The target is a TetR family transcriptional regulator from Actinomycetes.

Target sequence: MNAPSTQDTACETPRPMRADARRNHQRIVECAREAFAEHGPDAPLDDIARRAGVGPGTLYRHFPHRDALIEAVYRSSIENLAARAFELMETHPPVEALELWFRAQVDYVMDKQSLAMTLKAAIDRGSEAFTLCSKLITEAATTMLRNAQATGLIRPELEPRDLLRLGHGIGVACDNAPEAADRLIAVTLAGLRTPG

Starting nanobody, numbered sequentially along the chain: QVQLQESGGGLVQAGGSLRLSCAASGRNTGILLTGWYRQAPGKERELVATISLVENAEYADSVRGRFTIARDNAKNTVYLQMNSLNPEDTAVYYCNAYAFDRRNGTIELYWGQGTQVTVSS

The predicted pose of the binder on its target:
Amino acid sequence: MNAPSTQDTACETPRPMRADARRNHQRIVECAREAFAEHGPDAPLDDIARRAGVGPGTLYRHFPHRDALIEAVYRSSIENLAARAFELMETHPPVEALELWFRAQVDYVMDKQSLAMTLKAAIDRGSEAFTLCSKLITEAATTMLRNAQATGLIRPELEPRDLLRLGHGIGVACDNAPEAADRLIAVTLAGLRTPG
Amino acid sequence: QVQLQESGGGLVQAGGSLRLSCAASGRNTGILLTGWYRQAPGKERELVATISLVENAEYADSVRGRFTIARDNAKNTVYLQMNSLNPEDTAVYYCNAYAFDRRNGTIELYWGQGTQVTVSS
Repeated sequence: MNAPSTQDTACETPRPMRADARRNHQRIVECAREAFAEHGPDAPLDDIARRAGVGPGTLYRHFPHRDALIEAVYRSSIENLAARAFELMETHPPVEALELWFRAQVDYVMDKQSLAMTLKAAIDRGSEAFTLCSKLITEAATTMLRNAQATGLIRPELEPRDLLRLGHGIGVACDNAPEAADRLIAVTLAGLRTPG
Repeated sequence: QVQLQESGGGLVQAGGSLRLSCAASGRNTGILLTGWYRQAPGKERELVATISLVENAEYADSVRGRFTIARDNAKNTVYLQMNSLNPEDTAVYYCNAYAFDRRNGTIELYWGQGTQVTVSS
């Protein structure tokens, strides 16, 4: 055994990752998320490696290019948003869970707009990673909405894509305007309820 | 940890059928979105079919009408029924699944080891 195997990137044949390498991968992505939030997608990669407690060579082996790291951060954020939906449905009544998740979605869009613009070409190509994330978030929205509609308190004609479009629209329109986002979220959530 | 194991591959004549199975095992087996992918020699892995927790199924155009995906939540198993097989369907078939870990509040994507399907003319 001369050297560790190179880790797979997106769309490669699946391989198990050593526990140590998985922890490094996750730590790099978390530190990158923070750095991109503070400095945008141009945050220095050396600073990210330093925050993560890894050498630059280790960061390069996980993420050969800046775009690969930005993609991983974007993917991770979508996966976290989906996970939040399932967590909320287990810990809150259905309508409250929907409302909390909708707020989380708007916040996500406001925080990740610059990363999405950077990755537009990759998103437009419909790479496997983005396709999987899109299907995952659609599943989360579908499950959340049907759970809430089963109470009779949420308009039955709404489709899961409507929730995603509304959250996206508010998040894009209210970039750097959190008080406006709060107002539009409140108006939207009131409008989702069955008239009565 | 979730583990995915594919089975049901093999050699089949053109026009024949195979049924692939993917069984999920391990702790916290709350399986969400799951699907089948394939990789032919020298090509990139491509989507074949997905099925959501609420059983919405989607298919690649190349297999629509010939392949059917289904899931059995009691057995934590997803199936791919492949009919009217042709040599272009020859590939290693992989299943994947997103699984929700209630302890950590996280979702992770898992892949199986793959099963070979060979369609002879």

All structures and binding effects here are computed rather than measured, and they may be mistaken.

## Design 1: F100Y

F100Y adds a hydroxyl to the binder's Phe100, a CDR3 residue whose ring lies against the target's helical residues Ala83, Phe86 and Glu87. Predicted binding is essentially unchanged, so the starting design remains the running best. Tyr100 keeps only the contact with Phe86, which suggests that the other neighbours contribute little.

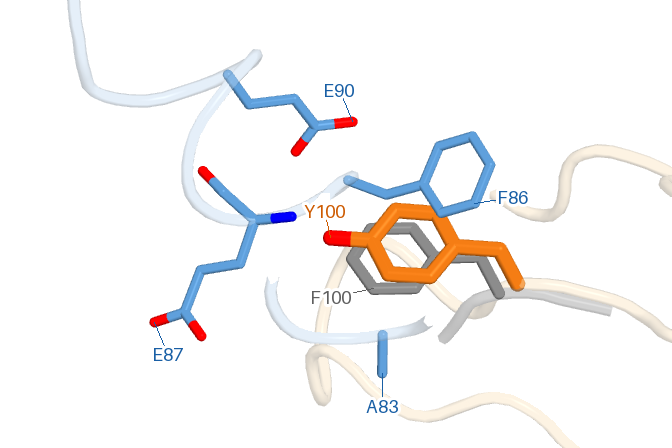
F100Y beside target Ala83, Phe86, Glu87 and Glu90, with the old side chain in gray, the new one in orange and the target's residues in blue. Only one of the repeated predictions is pictured each time, with dashes for its possible hydrogen bonds; the description keeps to bonds found in a majority of the models.

## Design 2: G30L

G30L places a leucine in the binder's CDR1, where Gly30 makes no lasting contact with the target. The mutation is predicted to strengthen binding greatly, and this design becomes the running best.

Leu30 reaches the target's Phe86, joining the binder's Leu32, Phe100 and Ile107 around that ring. Glycine has no side chain to offer, so the gain probably comes from burying more nonpolar surface. It comes despite the loss of a hydrogen bond between the binder's Tyr98 and the target's Glu79.

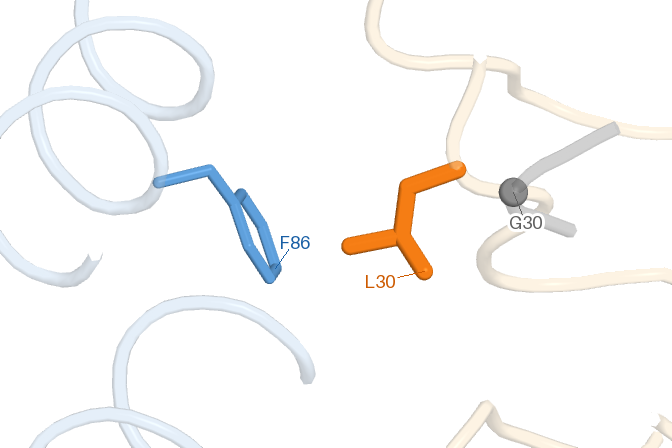
G30L beside target Phe86.

## Design 3: V54S and Y98F

V54S changes the binder's Val54 in CDR2, which rests against the target's Arg146. Y98F removes the hydroxyl from Tyr98 in CDR3, which touches the target's Glu79, Leu132 and Leu136. Together they are predicted to strengthen binding, and both are carried into the new running best.

The binder shifts its pose. Ser54 hydrogen-bonds to the target's Glu139 and makes backbone hydrogen bonds with Glu139 and Arg146, while Phe98 keeps the tyrosine's neighbours and adds Arg75. The binder's Ser52 also gains a hydrogen bond to Glu139, although its Leu33 loses a backbone bond there and its Ile107 leaves Phe86. Serine plausibly suits this charged patch, and the tyrosine hydroxyl had already lost its partner, but neither mutation can be credited alone.

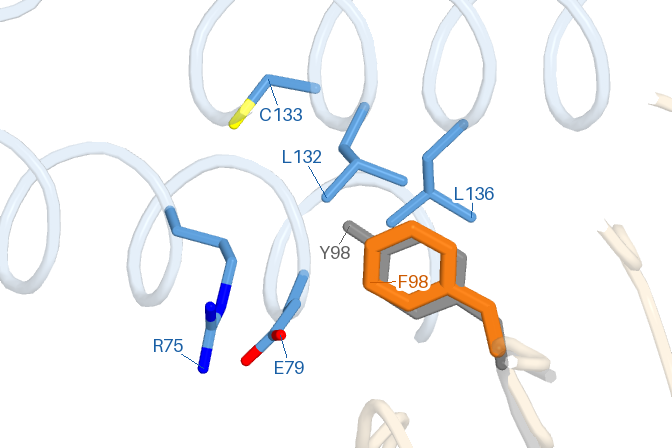
Y98F among target Arg75, Glu79, Leu132, Cys133 and Leu136.

## Design 4: R102S

R102S shortens the binder's Arg102, a CDR3 residue that lies along the target's Glu90 and forms a salt bridge with it. The prediction shows no real change in binding, and the mutation is not kept. Ser102 only grazes Glu90, while the binder's Arg45 and Trp111 pick up contacts near the target's N-terminus. The salt bridge seems dispensable, perhaps because water competes for both charges.

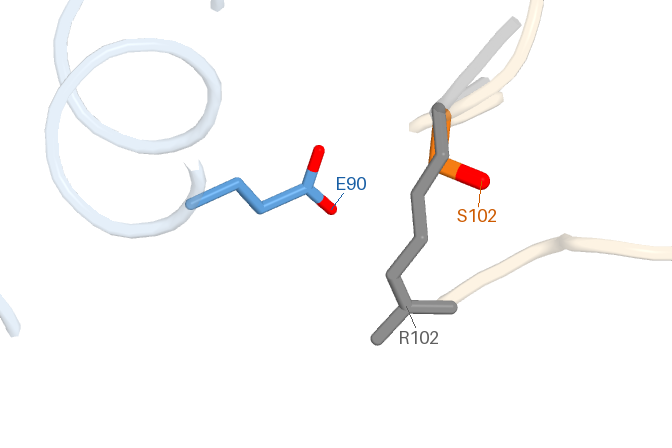
R102S beside target Glu90.

## Design 5: L30N

L30N swaps the binder's Leu30, which sits against the target's Phe86, for a polar residue of similar size. This is predicted to weaken binding, so leucine stays.

Asn30 finds no stable partner. The binder's Ile107 returns to Phe86, but its Ser52 and Ser54 lose hydrogen bonds with the target's Glu139. Since neither glycine nor asparagine holds on to Phe86, the advantage of leucine likely lies in its hydrophobic side chain.

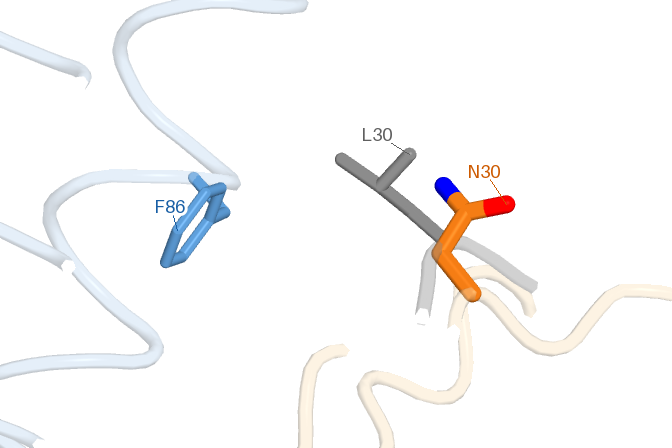
L30N beside target Phe86.

## Design 6: F100Q and L109I

Both mutations fall in the binder's CDR3. F100Q replaces the ring that meets the target's Ala83, Phe86 and Glu87, and L109I alters a leucine that only brushes Arg75, Glu79 and Leu132. The pair is predicted to weaken binding and is dropped.

Gln100 retains only Phe86, while Ile109 touches Arg75 and makes a backbone hydrogen bond with the target's Arg22. The binder's Leu53 and Ser54 lose backbone bonds to Glu139 and Arg146, respectively. Disturbance of CDR2 may explain the cost, but either mutation could be responsible.

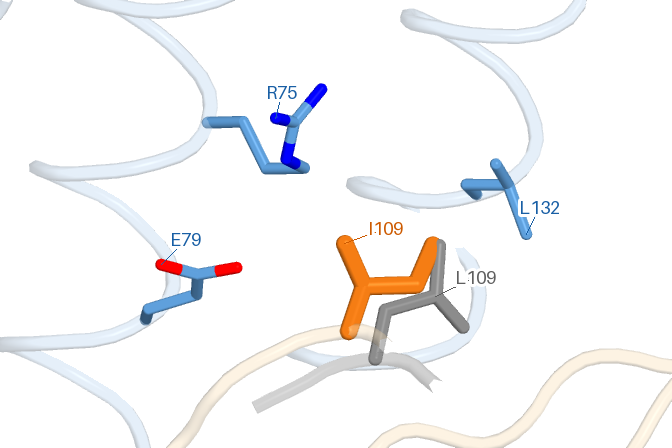
L109I near target Arg75, Glu79 and Leu132.

## Design 7: G105R

G105R introduces a long, positive side chain at the binder's Gly105, which lies in CDR3 at the fringe of the target's Ala83 and Glu87. Binding is predicted to stay about level, and the running best stands. Arg105 forms a salt bridge with Glu87, while the binder's Phe100 loses touch with that residue. The new charge pair may simply trade one modest contact for another.

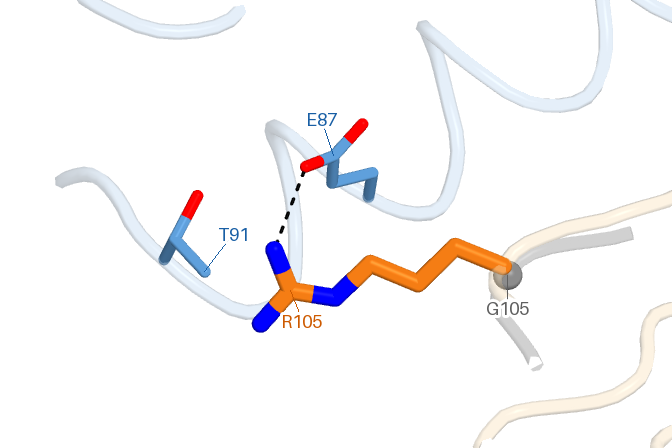
G105R near target Glu87 and Thr91.

## Design 8: E58D and F100L

E58D shortens the binder's Glu58, the CDR2 residue that forms a salt bridge with the target's Lys135. F100L puts an aliphatic side chain in place of the ring beside Ala83, Phe86 and Glu87. Their combined effect on predicted binding is negligible, and neither is adopted.

Asp58 still pairs with Lys135, and Leu100 still meets Phe86, which may be all these positions need to do. The binder's Arg102 loses its salt bridge with Glu90, again with no evident penalty.

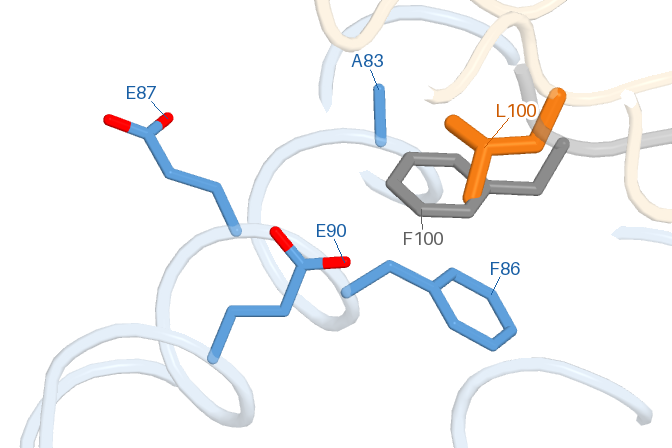
F100L beside target Ala83, Phe86, Glu87 and Glu90.

## Design 9: L32F and L53I

L32F enlarges the binder's Leu32, which touches the target's Phe86 from CDR1. L53I moves a branch closer to the backbone at Leu53, a CDR2 residue that rests on Glu139 and makes a backbone hydrogen bond with it. This combination is predicted to weaken binding sharply, and the running best is unchanged.

Phe32 extends across Phe86, Leu136 and Glu139, while Ile53 hardly reaches Glu139. The binder's Ser52 loses Glu139 as well, and its framework Tyr37 comes away from the target's Glu128. The larger ring may crowd the interface, or the isoleucine may distort CDR2; this design cannot separate the two.

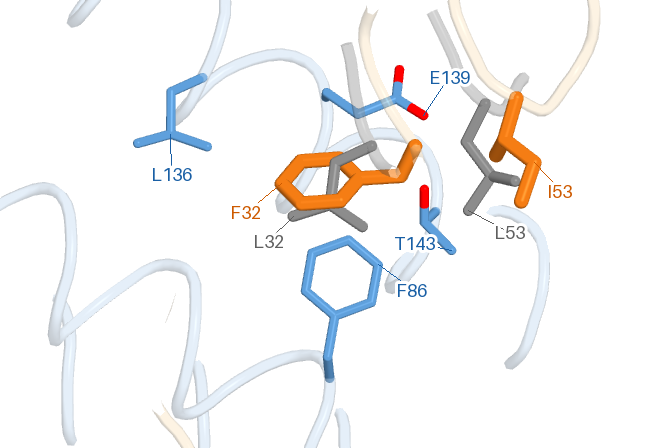
L32F and L53I near target Phe86, Leu136, Glu139 and Thr143.

## Design 10: L53H

L53H changes only the binder's Leu53, with its side-chain contact and backbone hydrogen bond to the target's Glu139. Predicted binding holds steady, and leucine is retained. Like isoleucine, His53 makes only faint contact with Glu139, so losing that contact probably does not explain design 9. Suspicion moves toward Phe32, although an effect specific to isoleucine remains possible.

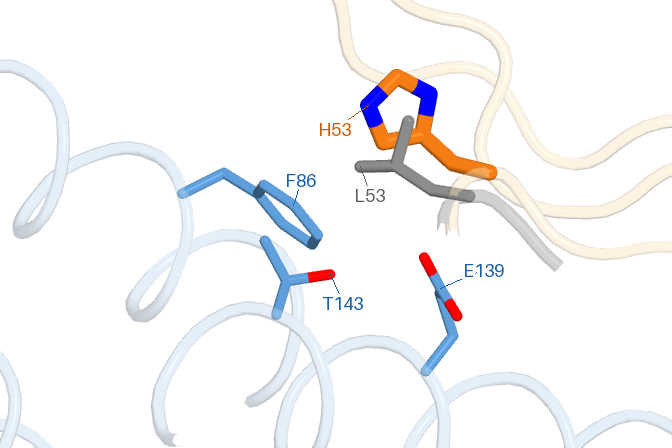
L53H near target Phe86, Glu139 and Thr143.

## Design 11: L53K and F100K

L53K and F100K put lysines at the binder's Leu53, next to the target's Glu139, and Phe100, next to Ala83, Phe86 and Glu87. No appreciable change in binding is predicted, and neither is carried forward.

The pose shifts, and Lys53 scarcely engages Glu139 despite the opposite charge. Lys100 lies against Phe86, presumably through its hydrocarbon stem, and takes over the Glu90 salt bridge from the binder's Arg102. The added charge thus seems to rearrange contacts without improving them.

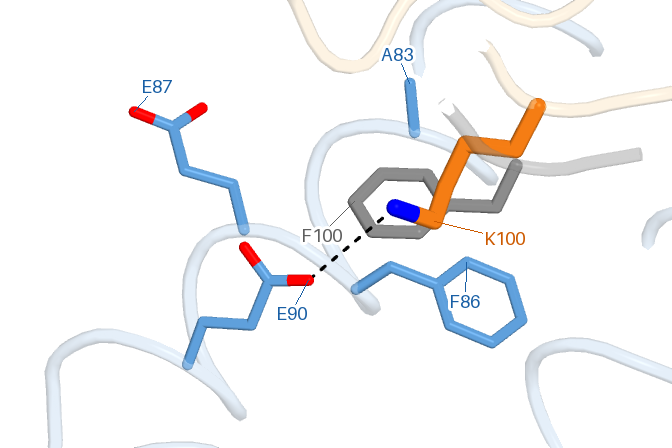
F100K beside target Ala83, Phe86, Glu87 and Glu90.

## Design 12: F100Y

F100Y returns, now in a binder carrying Leu30, Ser54 and Phe98, where Phe100 still touches the target's Ala83, Phe86 and Glu87. Once more predicted binding is about the same, and phenylalanine stays. Tyr100 keeps Ala83 and Phe86, and its hydroxyl gains no hydrogen bond to the target, which likely explains why it adds nothing.

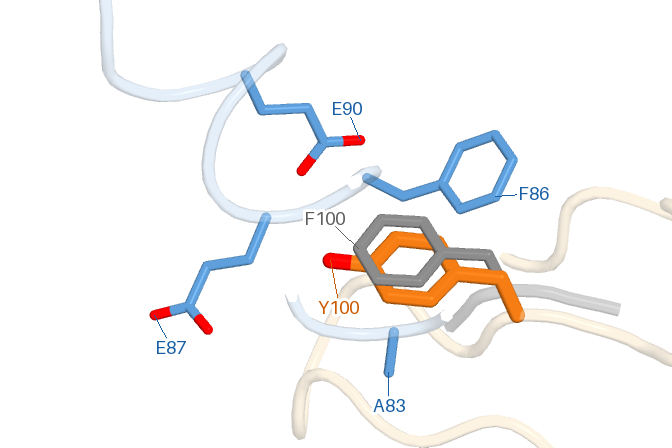
F100Y beside target Ala83, Phe86, Glu87 and Glu90.

## Design 13: F100I

F100I replaces the same binder ring, against the target's Ala83, Phe86 and Glu87, with a smaller branched side chain. It leaves predicted binding much as it was and is not kept. Ile100 touches only Phe86, as leucine does, so an aromatic ring appears unnecessary here.

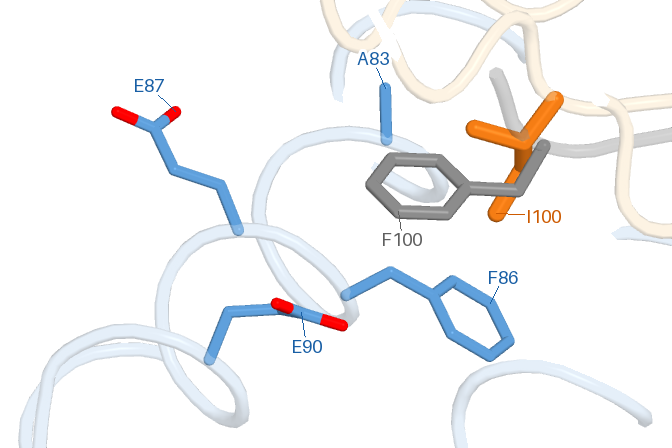
F100I beside target Ala83, Phe86, Glu87 and Glu90.

## Design 14: T50S and S54D

Both mutations are in the binder's CDR2. T50S trims Thr50, which touches and hydrogen-bonds to the target's Lys135, and S54D adds a charge at Ser54, which hydrogen-bonds with Glu139 and Arg146. The result is predicted to bind about as well as the running best, which stays in place.

Ser50 preserves the hydrogen bond to Lys135. Asp54 gives up the serine's bonds for a salt bridge with Arg146, and the binder's Ser52 loses its bond to Glu139 as Leu33 regains a backbone one. These polar exchanges seem to balance out.

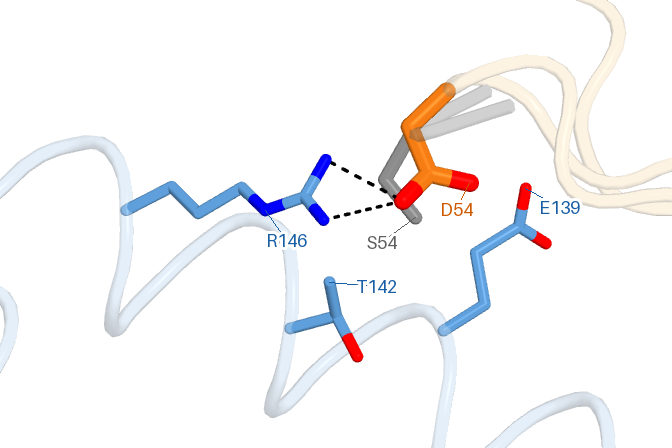
S54D near target Glu139, Thr142 and Arg146.

## Design 15: L32R and R102S

L32R puts a charge at the binder's Leu32, against the target's Phe86, and R102S again removes the arginine paired with Glu90. The two are predicted to weaken binding, and neither is kept.

Arg32 still touches Phe86, and Ser102 barely reaches Glu90. The binder's Leu53 and Ser54 lose backbone hydrogen bonds with Glu139, and its Tyr37 leaves Glu128. Because R102S alone makes little difference, L32R is the likelier cause. Both this design and design 9 loosen CDR2 and Tyr37, suggesting that a larger residue at position 32 unseats the binder.

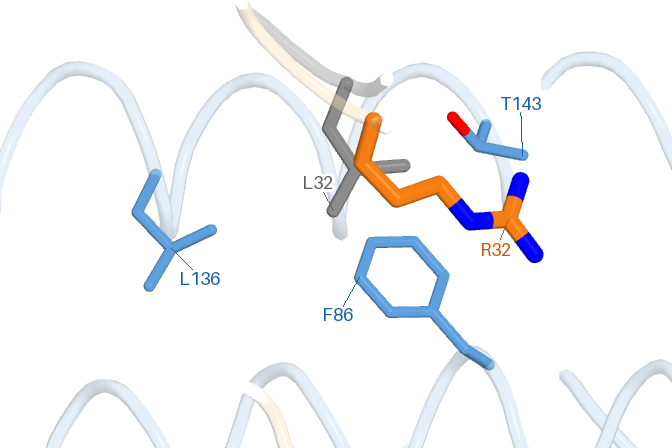
L32R near target Phe86, Leu136 and Thr143.

## What the predictions favor

The best overall is design 3, which carries G30L, V54S and Y98F. It has a confidently modelled interface and is predicted to bind much more strongly than the starting nanobody.

Final sequence: QVQLQESGGGLVQAGGSLRLSCAASGRNTLILLTGWYRQAPGKERELVATISLSENAEYADSVRGRFTIARDNAKNTVYLQMNSLNPEDTAVYYCNAFAFDRRNGTIELYWGQGTQVTVSS

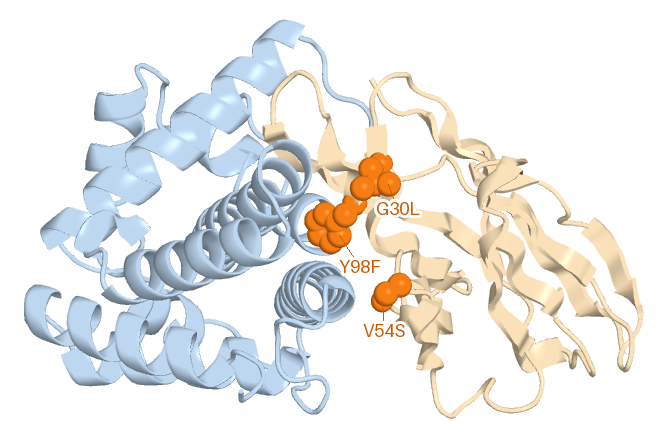
The final complex, with the target in pale blue, the binder in pale orange and the side chains that differ from the start as orange spheres.

The predictions favor hydrophobic cover for the target's Phe86, most clearly from leucine at binder position 30, with leucine retained at 32. Position 100 is more permissive, accepting tyrosine, leucine or isoleucine. Next to this patch, the binder's Phe98 and Ile107 supply nonpolar contacts with the target's Leu136.

The target's Lys135, Glu139 and Arg146 call for polar partners in CDR2: a hydroxyl at binder position 50, serine at 52, a small polar residue at 54 and an acid at 58, although the evidence comes only from paired mutations or modelled contacts. The framework's Tyr37, Arg45 and Trp111 meet the target's Glu128 and remain untested.

Salt bridges to the target's Glu87 and Glu90 offer little predicted benefit. The changes to avoid are glycine or asparagine at binder position 30 and, less certainly, bulky or charged residues at 32, isoleucine at 53, and Gln100 combined with Ile109.